The target was an OmpA family protein from bacteria.

Target sequence: MLPESEPTVAEVVTLLQQNPALRLGVQGHTDNAGTPAHNQQLSEGRARAVVASLTQAGIAAGRLQATGFGQTMPLADNTTEEGKAQNRRVELVKL

Starting minibinder sequence: FVEPIDGILTLTIERDPARGPFRITVNFDVPPDSPLAERAERLNVLVLLRGLKRVIRAEMAEAQ

Co-folded model of the target and the binder:
Amino acid sequence: MLPESEPTVAEVVTLLQQNPALRLGVQGHTDNAGTPAHNQQLSEGRARAVVASLTQAGIAAGRLQATGFGQTMPLADNTTEEGKAQNRRVELVKL
Amino acid sequence: FVEPIDGILTLTIERDPARGPFRITVNFDVPPDSPLAERAERLNVLVLLRGLKRVIRAEMAEAQ
Repeated sequence: MLPESEPTVAEVVTLLQQNPALRLGVQGHTDNAGTPAHNQQLSEGRARAVVASLTQAGIAAGRLQATGFGQTMPLADNTTEEGKAQNRRVELVKL
Repeated sequence: FVEPIDGILTLTIERDPARGPFRITVNFDVPPDSPLAERAERLNVLVLLRGLKRVIRAEMAEAQ
């Protein structure tokens, strides 16, 4: 966790405490460059970093779910750089 | 809502009434072999949480 992210994390924690029914999923994705195993690990790491920032600040882990999908859930064409950029993403959704 | 961040990440906030109240996306605009890729990975958490902050505040305002 970078030190410059602490004020943002604290603000989000306050808002989550004010909204206790809110549960969140963080879902990591990659393009198809590299191996599937590497991309699975990368996508999981992206999602886990977000969740860790909140749990380390005191949000109950049961309110948060981190999932990596690697390259298995593309939104766009992996044969163009523009499409690959669309696939390289982290999504946060309400559960 | 779309906000580019330093040309390395893009924050998108979408609302889908059929699927749920919101989806927040951070795209990595630089490829993994870019010299900026490490910075993009470090900033991902901050940018995604900025999006979350914006959405929760908007939902609280809509509930009033």

All structures and effects on binding reported here were computed rather than measured.

## Mutant 1

The binder was changed from F to Y at position 22, N to S at position 27 and L to V at position 52. On its strand, F22 had contacted target L24, V93 and K94, and N27 had hydrogen-bonded to the backbone of target A85 and Q86. On its helix, L52 had met target V12, L24 and L92.

The set was predicted to be detrimental to binding relative to the starting design, which remained the parent sequence. Y22 and S27 only grazed the target, and V52 retained just target L92. Looser packing probably contributed, although no substitution was isolated.

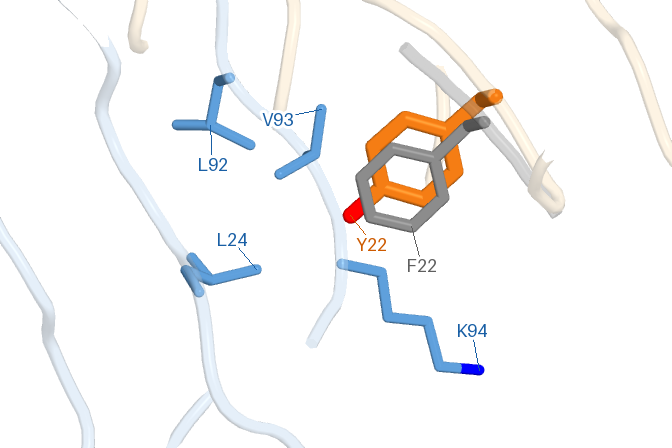
F to Y at position 22 (old side chain gray, new orange), with target L24, L92, V93 and K94 in blue. Each close-up shows one of several predicted models, with close polar atoms joined by dashes; the text follows the consensus of the predictions, so the two can differ.

## Mutant 2

I to E at position 56 replaced a helix residue that had rested against target L15, L16 and L22. The substitution was computed to be strongly unfavorable for binding. No reliable bound arrangement emerged, plausibly because a carboxylate is costly to bury among leucines.

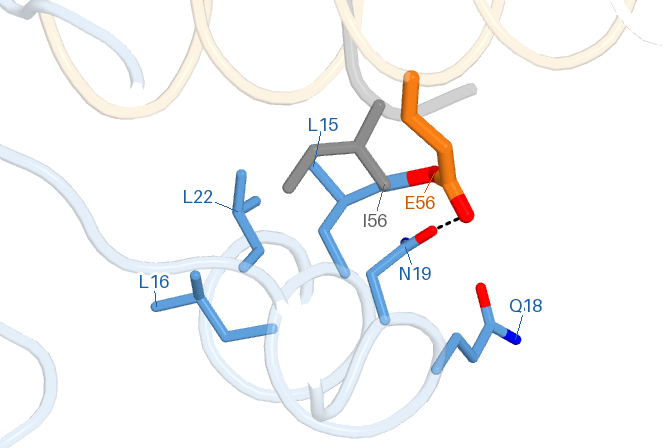
I to E at position 56, with target L15, L16 and L22.

## Mutant 3

This mutant combined N to H at position 27, V to N at position 45 and M to V at position 60. Binder N27 had bonded to the target backbone, while helix residues V45 and M60 had touched target A49 and V50, and N19, respectively.

The predicted binding verdict was unfavorable. H27 kept the bond to target Q86 but not A85, N45 exchanged its packing for a hydrogen bond to target S53, and V60 scarcely reached target N19. The new polar contact apparently did not compensate.

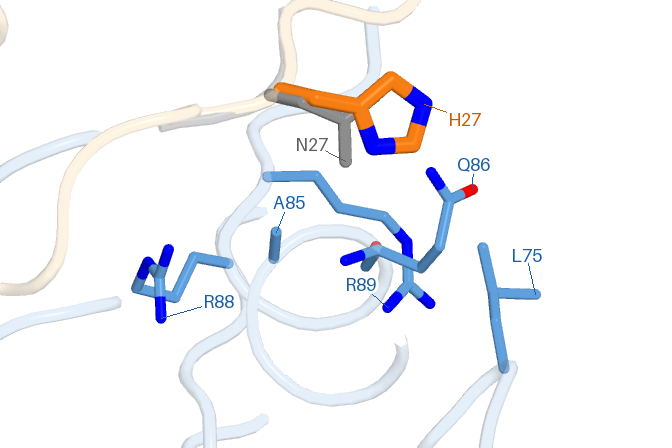
N to H at position 27, with target A85, Q86 and R89.

## Mutant 4

The substitutions were R to E at position 23, P to A at position 31 and L to S at position 49. Strand residue R23 had contacted target V93, loop residue P31 had grazed target E81 and R88, and helix residue L49 had nestled among target V9, V12 and L54.

The mutant was expected to bind far less tightly than the parent sequence and could not be placed with confidence. A small, polar serine may have left the hydrophobic patch unfilled.

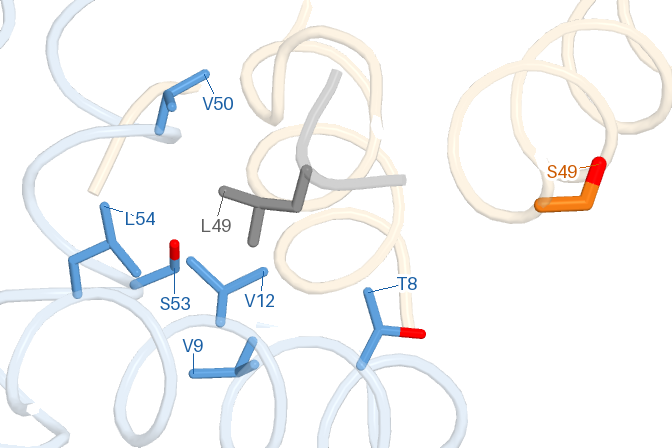
L to S at position 49, overlaid on the parent pose, with target V9, V12 and L54.

## Mutant 5

The helix received E to K at position 41, R to V at position 57 and M to F at position 60. E41 had formed a salt bridge with target R46, while R57 and M60 had touched target L15 and N19, respectively.

The computed binding call was a large loss, and the complex was too uncertain to assign contacts. Repulsion between binder K41 and target R46 was one possible cause.

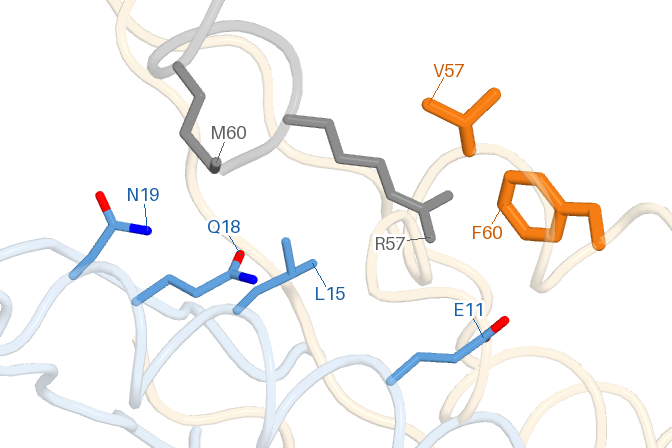
M to F at position 60 and R to V at position 57, overlaid on the parent pose, with target L15 and N19.

## Mutant 6

F to L at position 28 accompanied L to G at position 49 and I to M at position 56. Strand residue F28 had contacted target R46 and R88 through V90, while L49 and I56 had covered hydrophobic residues on the target's helices.

The set was predicted to be highly detrimental to binding, and no dependable pose resulted. Glycine, which removes the side chain and tends to destabilize helices, was a plausible contributor.

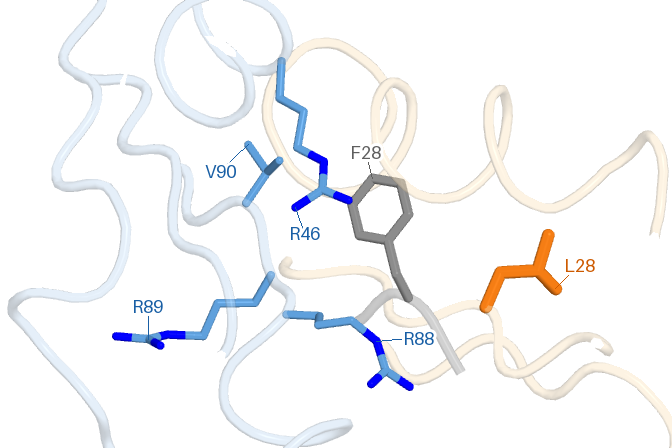
F to L at position 28, overlaid on the parent pose, with target R46, R88 and V90.

## Mutant 7

L to E at position 52 altered the helix residue lying against target V12, L24 and L92. It was modelled as strongly unfavorable for binding. The binder's placement became uncertain, suggesting that this nonpolar site could not accommodate a negative charge.

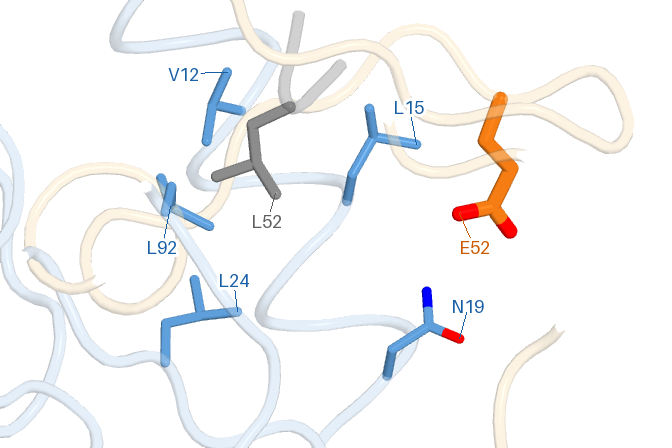
L to E at position 52, overlaid on the parent pose, with target V12, L24 and L92.

## Mutant 8

L to M at position 52 replaced the same leucine, beside target V12, L24 and L92. The predicted binding verdict was unfavorable. M52 kept these neighbors and added target L54, so the contacts did not explain the result. Branched leucine may have fitted better than the more flexible methionine.

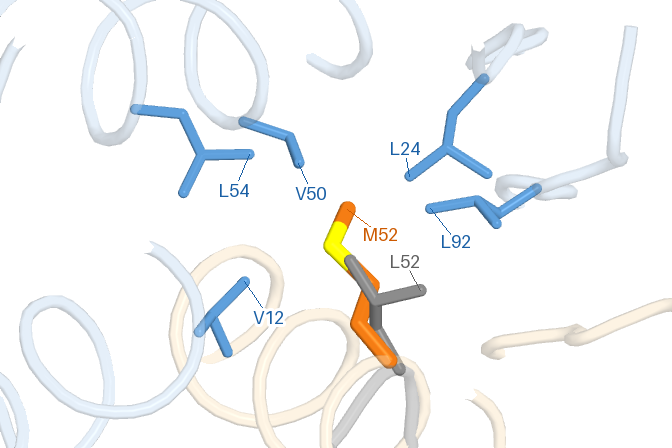
L to M at position 52, with target V12, L24, L54 and L92.

## Mutant 9

N to F at position 44 replaced a helix residue that had only skimmed target R46, V50 and V90. The mutant was expected to bind more tightly and became the parent sequence.

F44 packed against those same residues, although binder F28 lost contact with target R89 and V90, and binder R42 with target L2. The ring probably filled space between the target's helix and strand, covering the valines and the aliphatic part of the arginine.

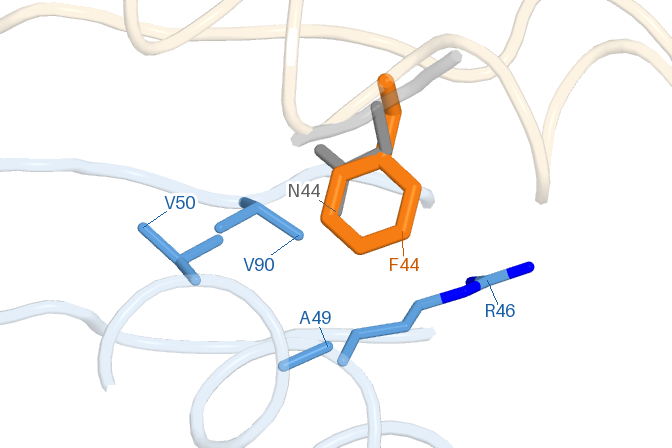
N to F at position 44, with target R46, V50 and V90.

## Mutant 10

This mutant carried N to S at position 27, D to N at position 29 and K to A at position 53. N27 had bonded to target A85 and Q86, and the backbone of loop residue D29 to target R88. Helix residue K53 had touched target L15 and formed a salt bridge with target E11.

The computed binding call was essentially no change, and the parent sequence was kept. N29 preserved the backbone bond, but S27 lost its hydrogen bonds and A53 the salt bridge. These were either dispensable or offset by new packing of binder R42, R50 and M60 against target L2, T8 and Q18.

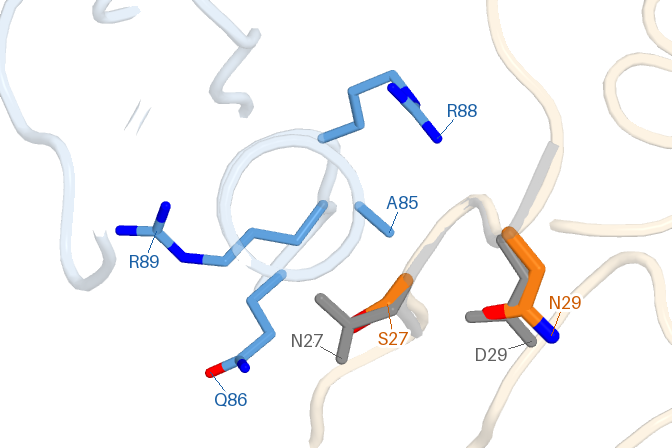
N to S at position 27 and D to N at position 29, with target A85, Q86 and R88.

## Mutant 11

The substitutions were D to S at position 29, E to A at position 41 and F to I at position 44. D29 had bonded to target R88, E41 had paired with target R46, and F44 had covered target R46, V50 and V90.

Together they were predicted to be highly detrimental to binding. S29 lost the backbone bond, A41 made no stable contact, and I44 retained only target V90. Weaker engagement around target R46 probably contributed.

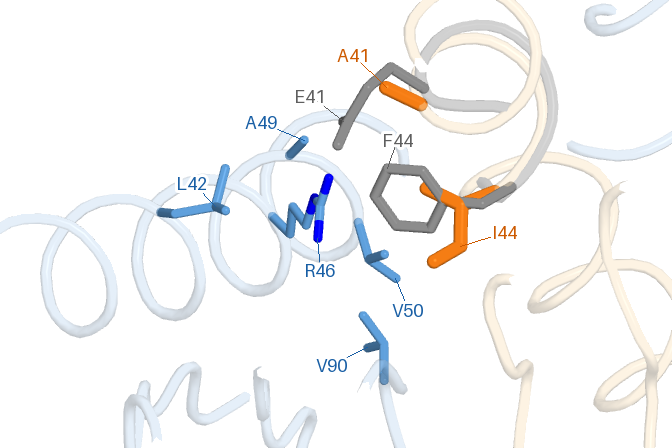
F to I at position 44 and E to A at position 41, with target R46, V50 and V90.

## Mutant 12

K to R at position 53 replaced the lysine contacting target E11 and L15. It was modelled as neutral for binding and was not adopted. R53 reproduced both the packing and the salt bridge, as might be expected of another long, positive side chain.

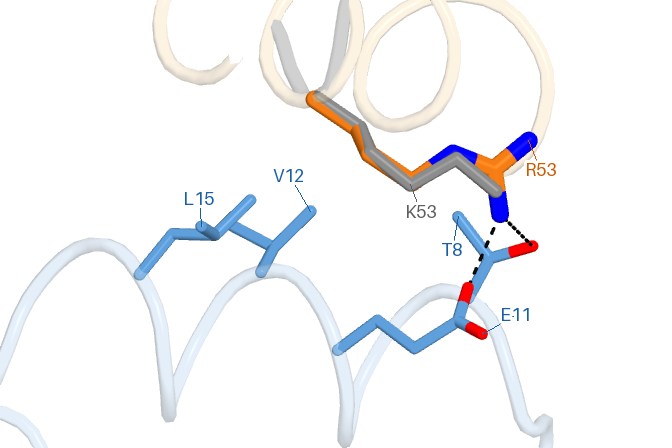
K to R at position 53, with target E11 and L15.

## Mutant 13

F to L at position 22 was joined by T to S at position 25 and F to L at position 44. F22 had contacted target L22, L24 and K94, strand residue T25 had met target R89 and E91, and F44 had covered target R46, V50 and V90.

The predicted binding verdict was unfavorable. L44 kept the ring's partners, but binder L22 and S25 made only glancing contacts, and D29 lost its bond to target R88. Reduced packing along the strand was a plausible explanation.

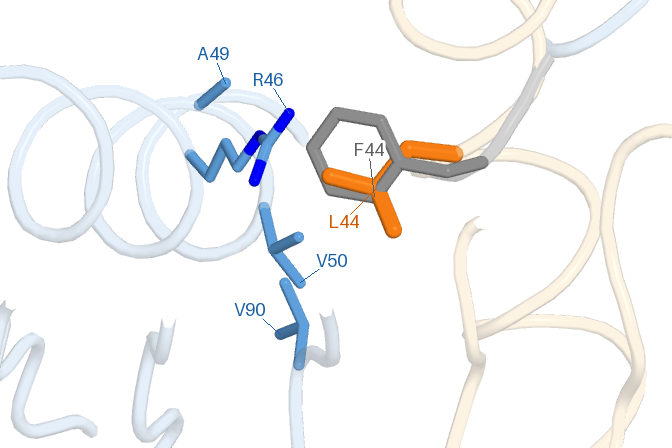
F to L at position 44, with target R46, V50 and V90.

## Mutant 14

This mutant combined F to E at position 22, F to L at position 28 and R to Y at position 57. F22 had touched target L22, L24 and K94; F28, target R46 and R88; and R57, target E11 and L15.

It was expected to bind less tightly than the parent sequence. L28 preserved its contacts, whereas E22 hardly reached the target and Y57 kept target L15 without the salt bridge to E11. The lost aromatic packing at position 22 may have mattered.

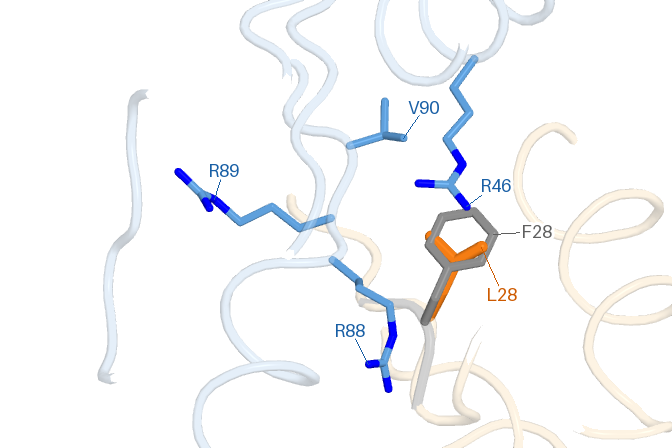
F to L at position 28, with target R46 and R88.

## Mutant 15

The substitutions were N to S at position 27, P to Y at position 31 and E to R at position 41. N27 had bonded to target A85 and Q86, P31 had brushed target E81 and R88, and E41 had paired with target R46.

The computed binding call was a large loss. Y31 gained a hydrogen bond to target E81, but S27 and D29 lost their bonds and R41 found no stable partner. Because S27 had been tolerated in mutant 10, charge reversal beside target R46 was a likelier cause.

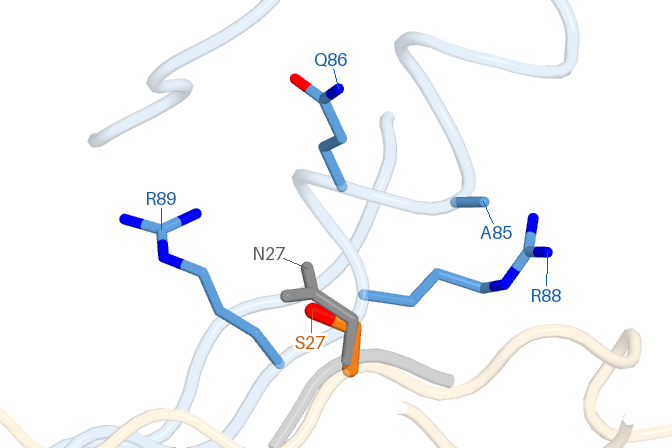
N to S at position 27, with target A85, Q86, R88 and R89.

## Mutant 16

D to S at position 6 accompanied L to R at position 49 and L to M at position 52. Loop residue D6 had made no persistent contact, L49 had touched target V12 and L54, and L52 had met target V12, L24 and L92.

The set was predicted to be highly detrimental to binding. S6 remained unengaged, R49 gave up target V12 while reaching V9 and hydrogen-bonding to S53, and M52 lost target L24. A charge in this hydrophobic patch probably compounded the methionine penalty seen in mutant 8.

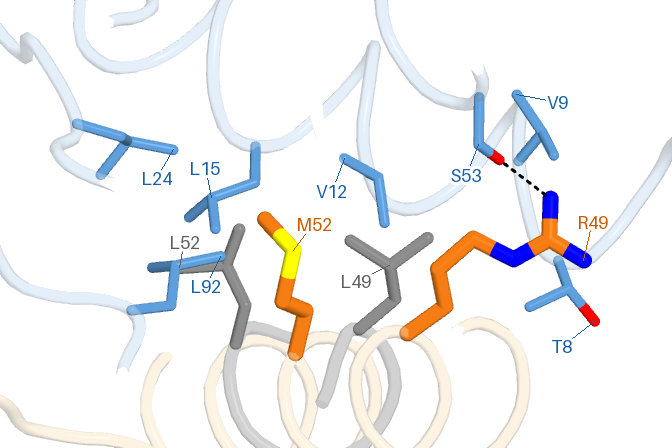
L to R at position 49 and L to M at position 52, with target V9, V12, S53 and L92.

## Mutant 17

This mutant carried P to S at position 21, L to E at position 36 and K to R at position 53. In the parent sequence, neither strand residue P21 nor helix residue L36 had consistently touched the target, while K53 had contacted target E11 and L15.

The combination was modelled as favorable for binding and became the parent sequence. S21 and E36 made no stable contacts, and R53 matched the lysine's. The backbone of binder G20 gained a hydrogen bond to target K94, while binder R57 lost its salt bridge. Since R53 alone had been neutral, the benefit may have been indirect, perhaps from freeing the backbone by removing proline.

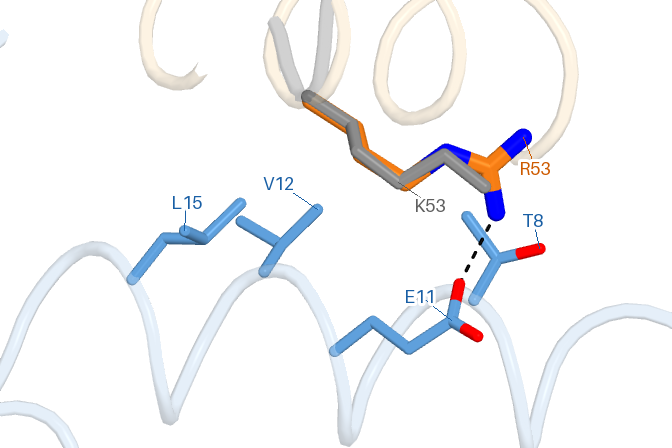
K to R at position 53, with target T8, E11, V12 and L15.

## Mutant 18

R to N at position 42 changed a helix residue that had lightly touched target L2. The predicted binding verdict was neutral, and the parent sequence was retained. N42 made no lasting contact, suggesting that this peripheral position contributed little.

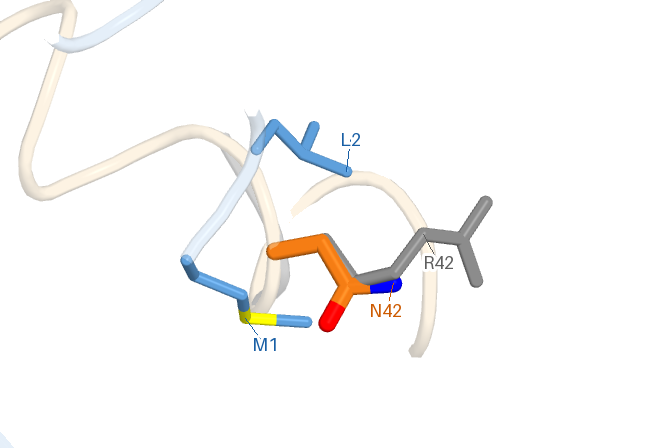
R to N at position 42, with target M1 and L2.

## Final design and target preferences

Mutant 17 was the best design, with predicted binding far better than that of the starting sequence. It carried P to S at position 21, L to E at position 36, N to F at position 44 and K to R at position 53.

Final sequence: FVEPIDGILTLTIERDPARGSFRITVNFDVPPDSPEAERAERLFVLVLLRGLRRVIRAEMAEAQ

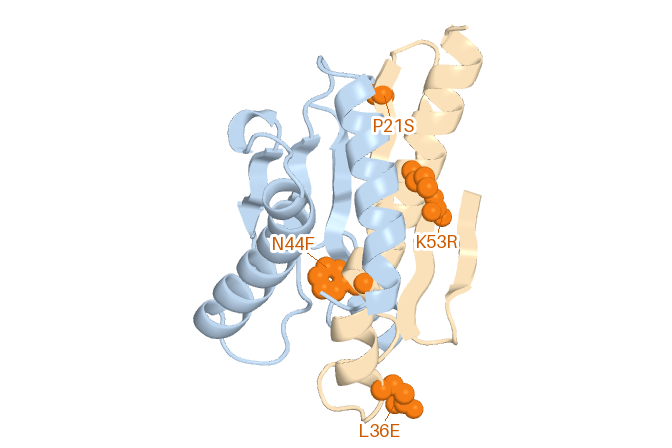
The final complex, with the target pale blue, the binder pale orange and side chains that differ from the start as orange spheres.

The predictions favored a binder that paired one strand with the target's and laid a hydrophobic helix alongside. Binder I24, V26 and F28 made backbone hydrogen bonds with target L92, V90 and R88. Phenylalanine appeared preferable at position 22, although it was never replaced alone. On the helix, the favored residues were aromatic F44, aliphatic V45, L48, L49, L52 and I56, and acidic E41 opposite target R46. Single substitutions supported the choices at positions 44, 52 and 56, while the others rested on contacts or combined mutants.

Binder positions 42 and 53 tolerated change, as did 27 and 29 in one combination. The predictions disfavored designs with charged or very small residues in the hydrophobic face at 49, 52 and 56, with even methionine at 52, or with alanine or a positive charge at 41.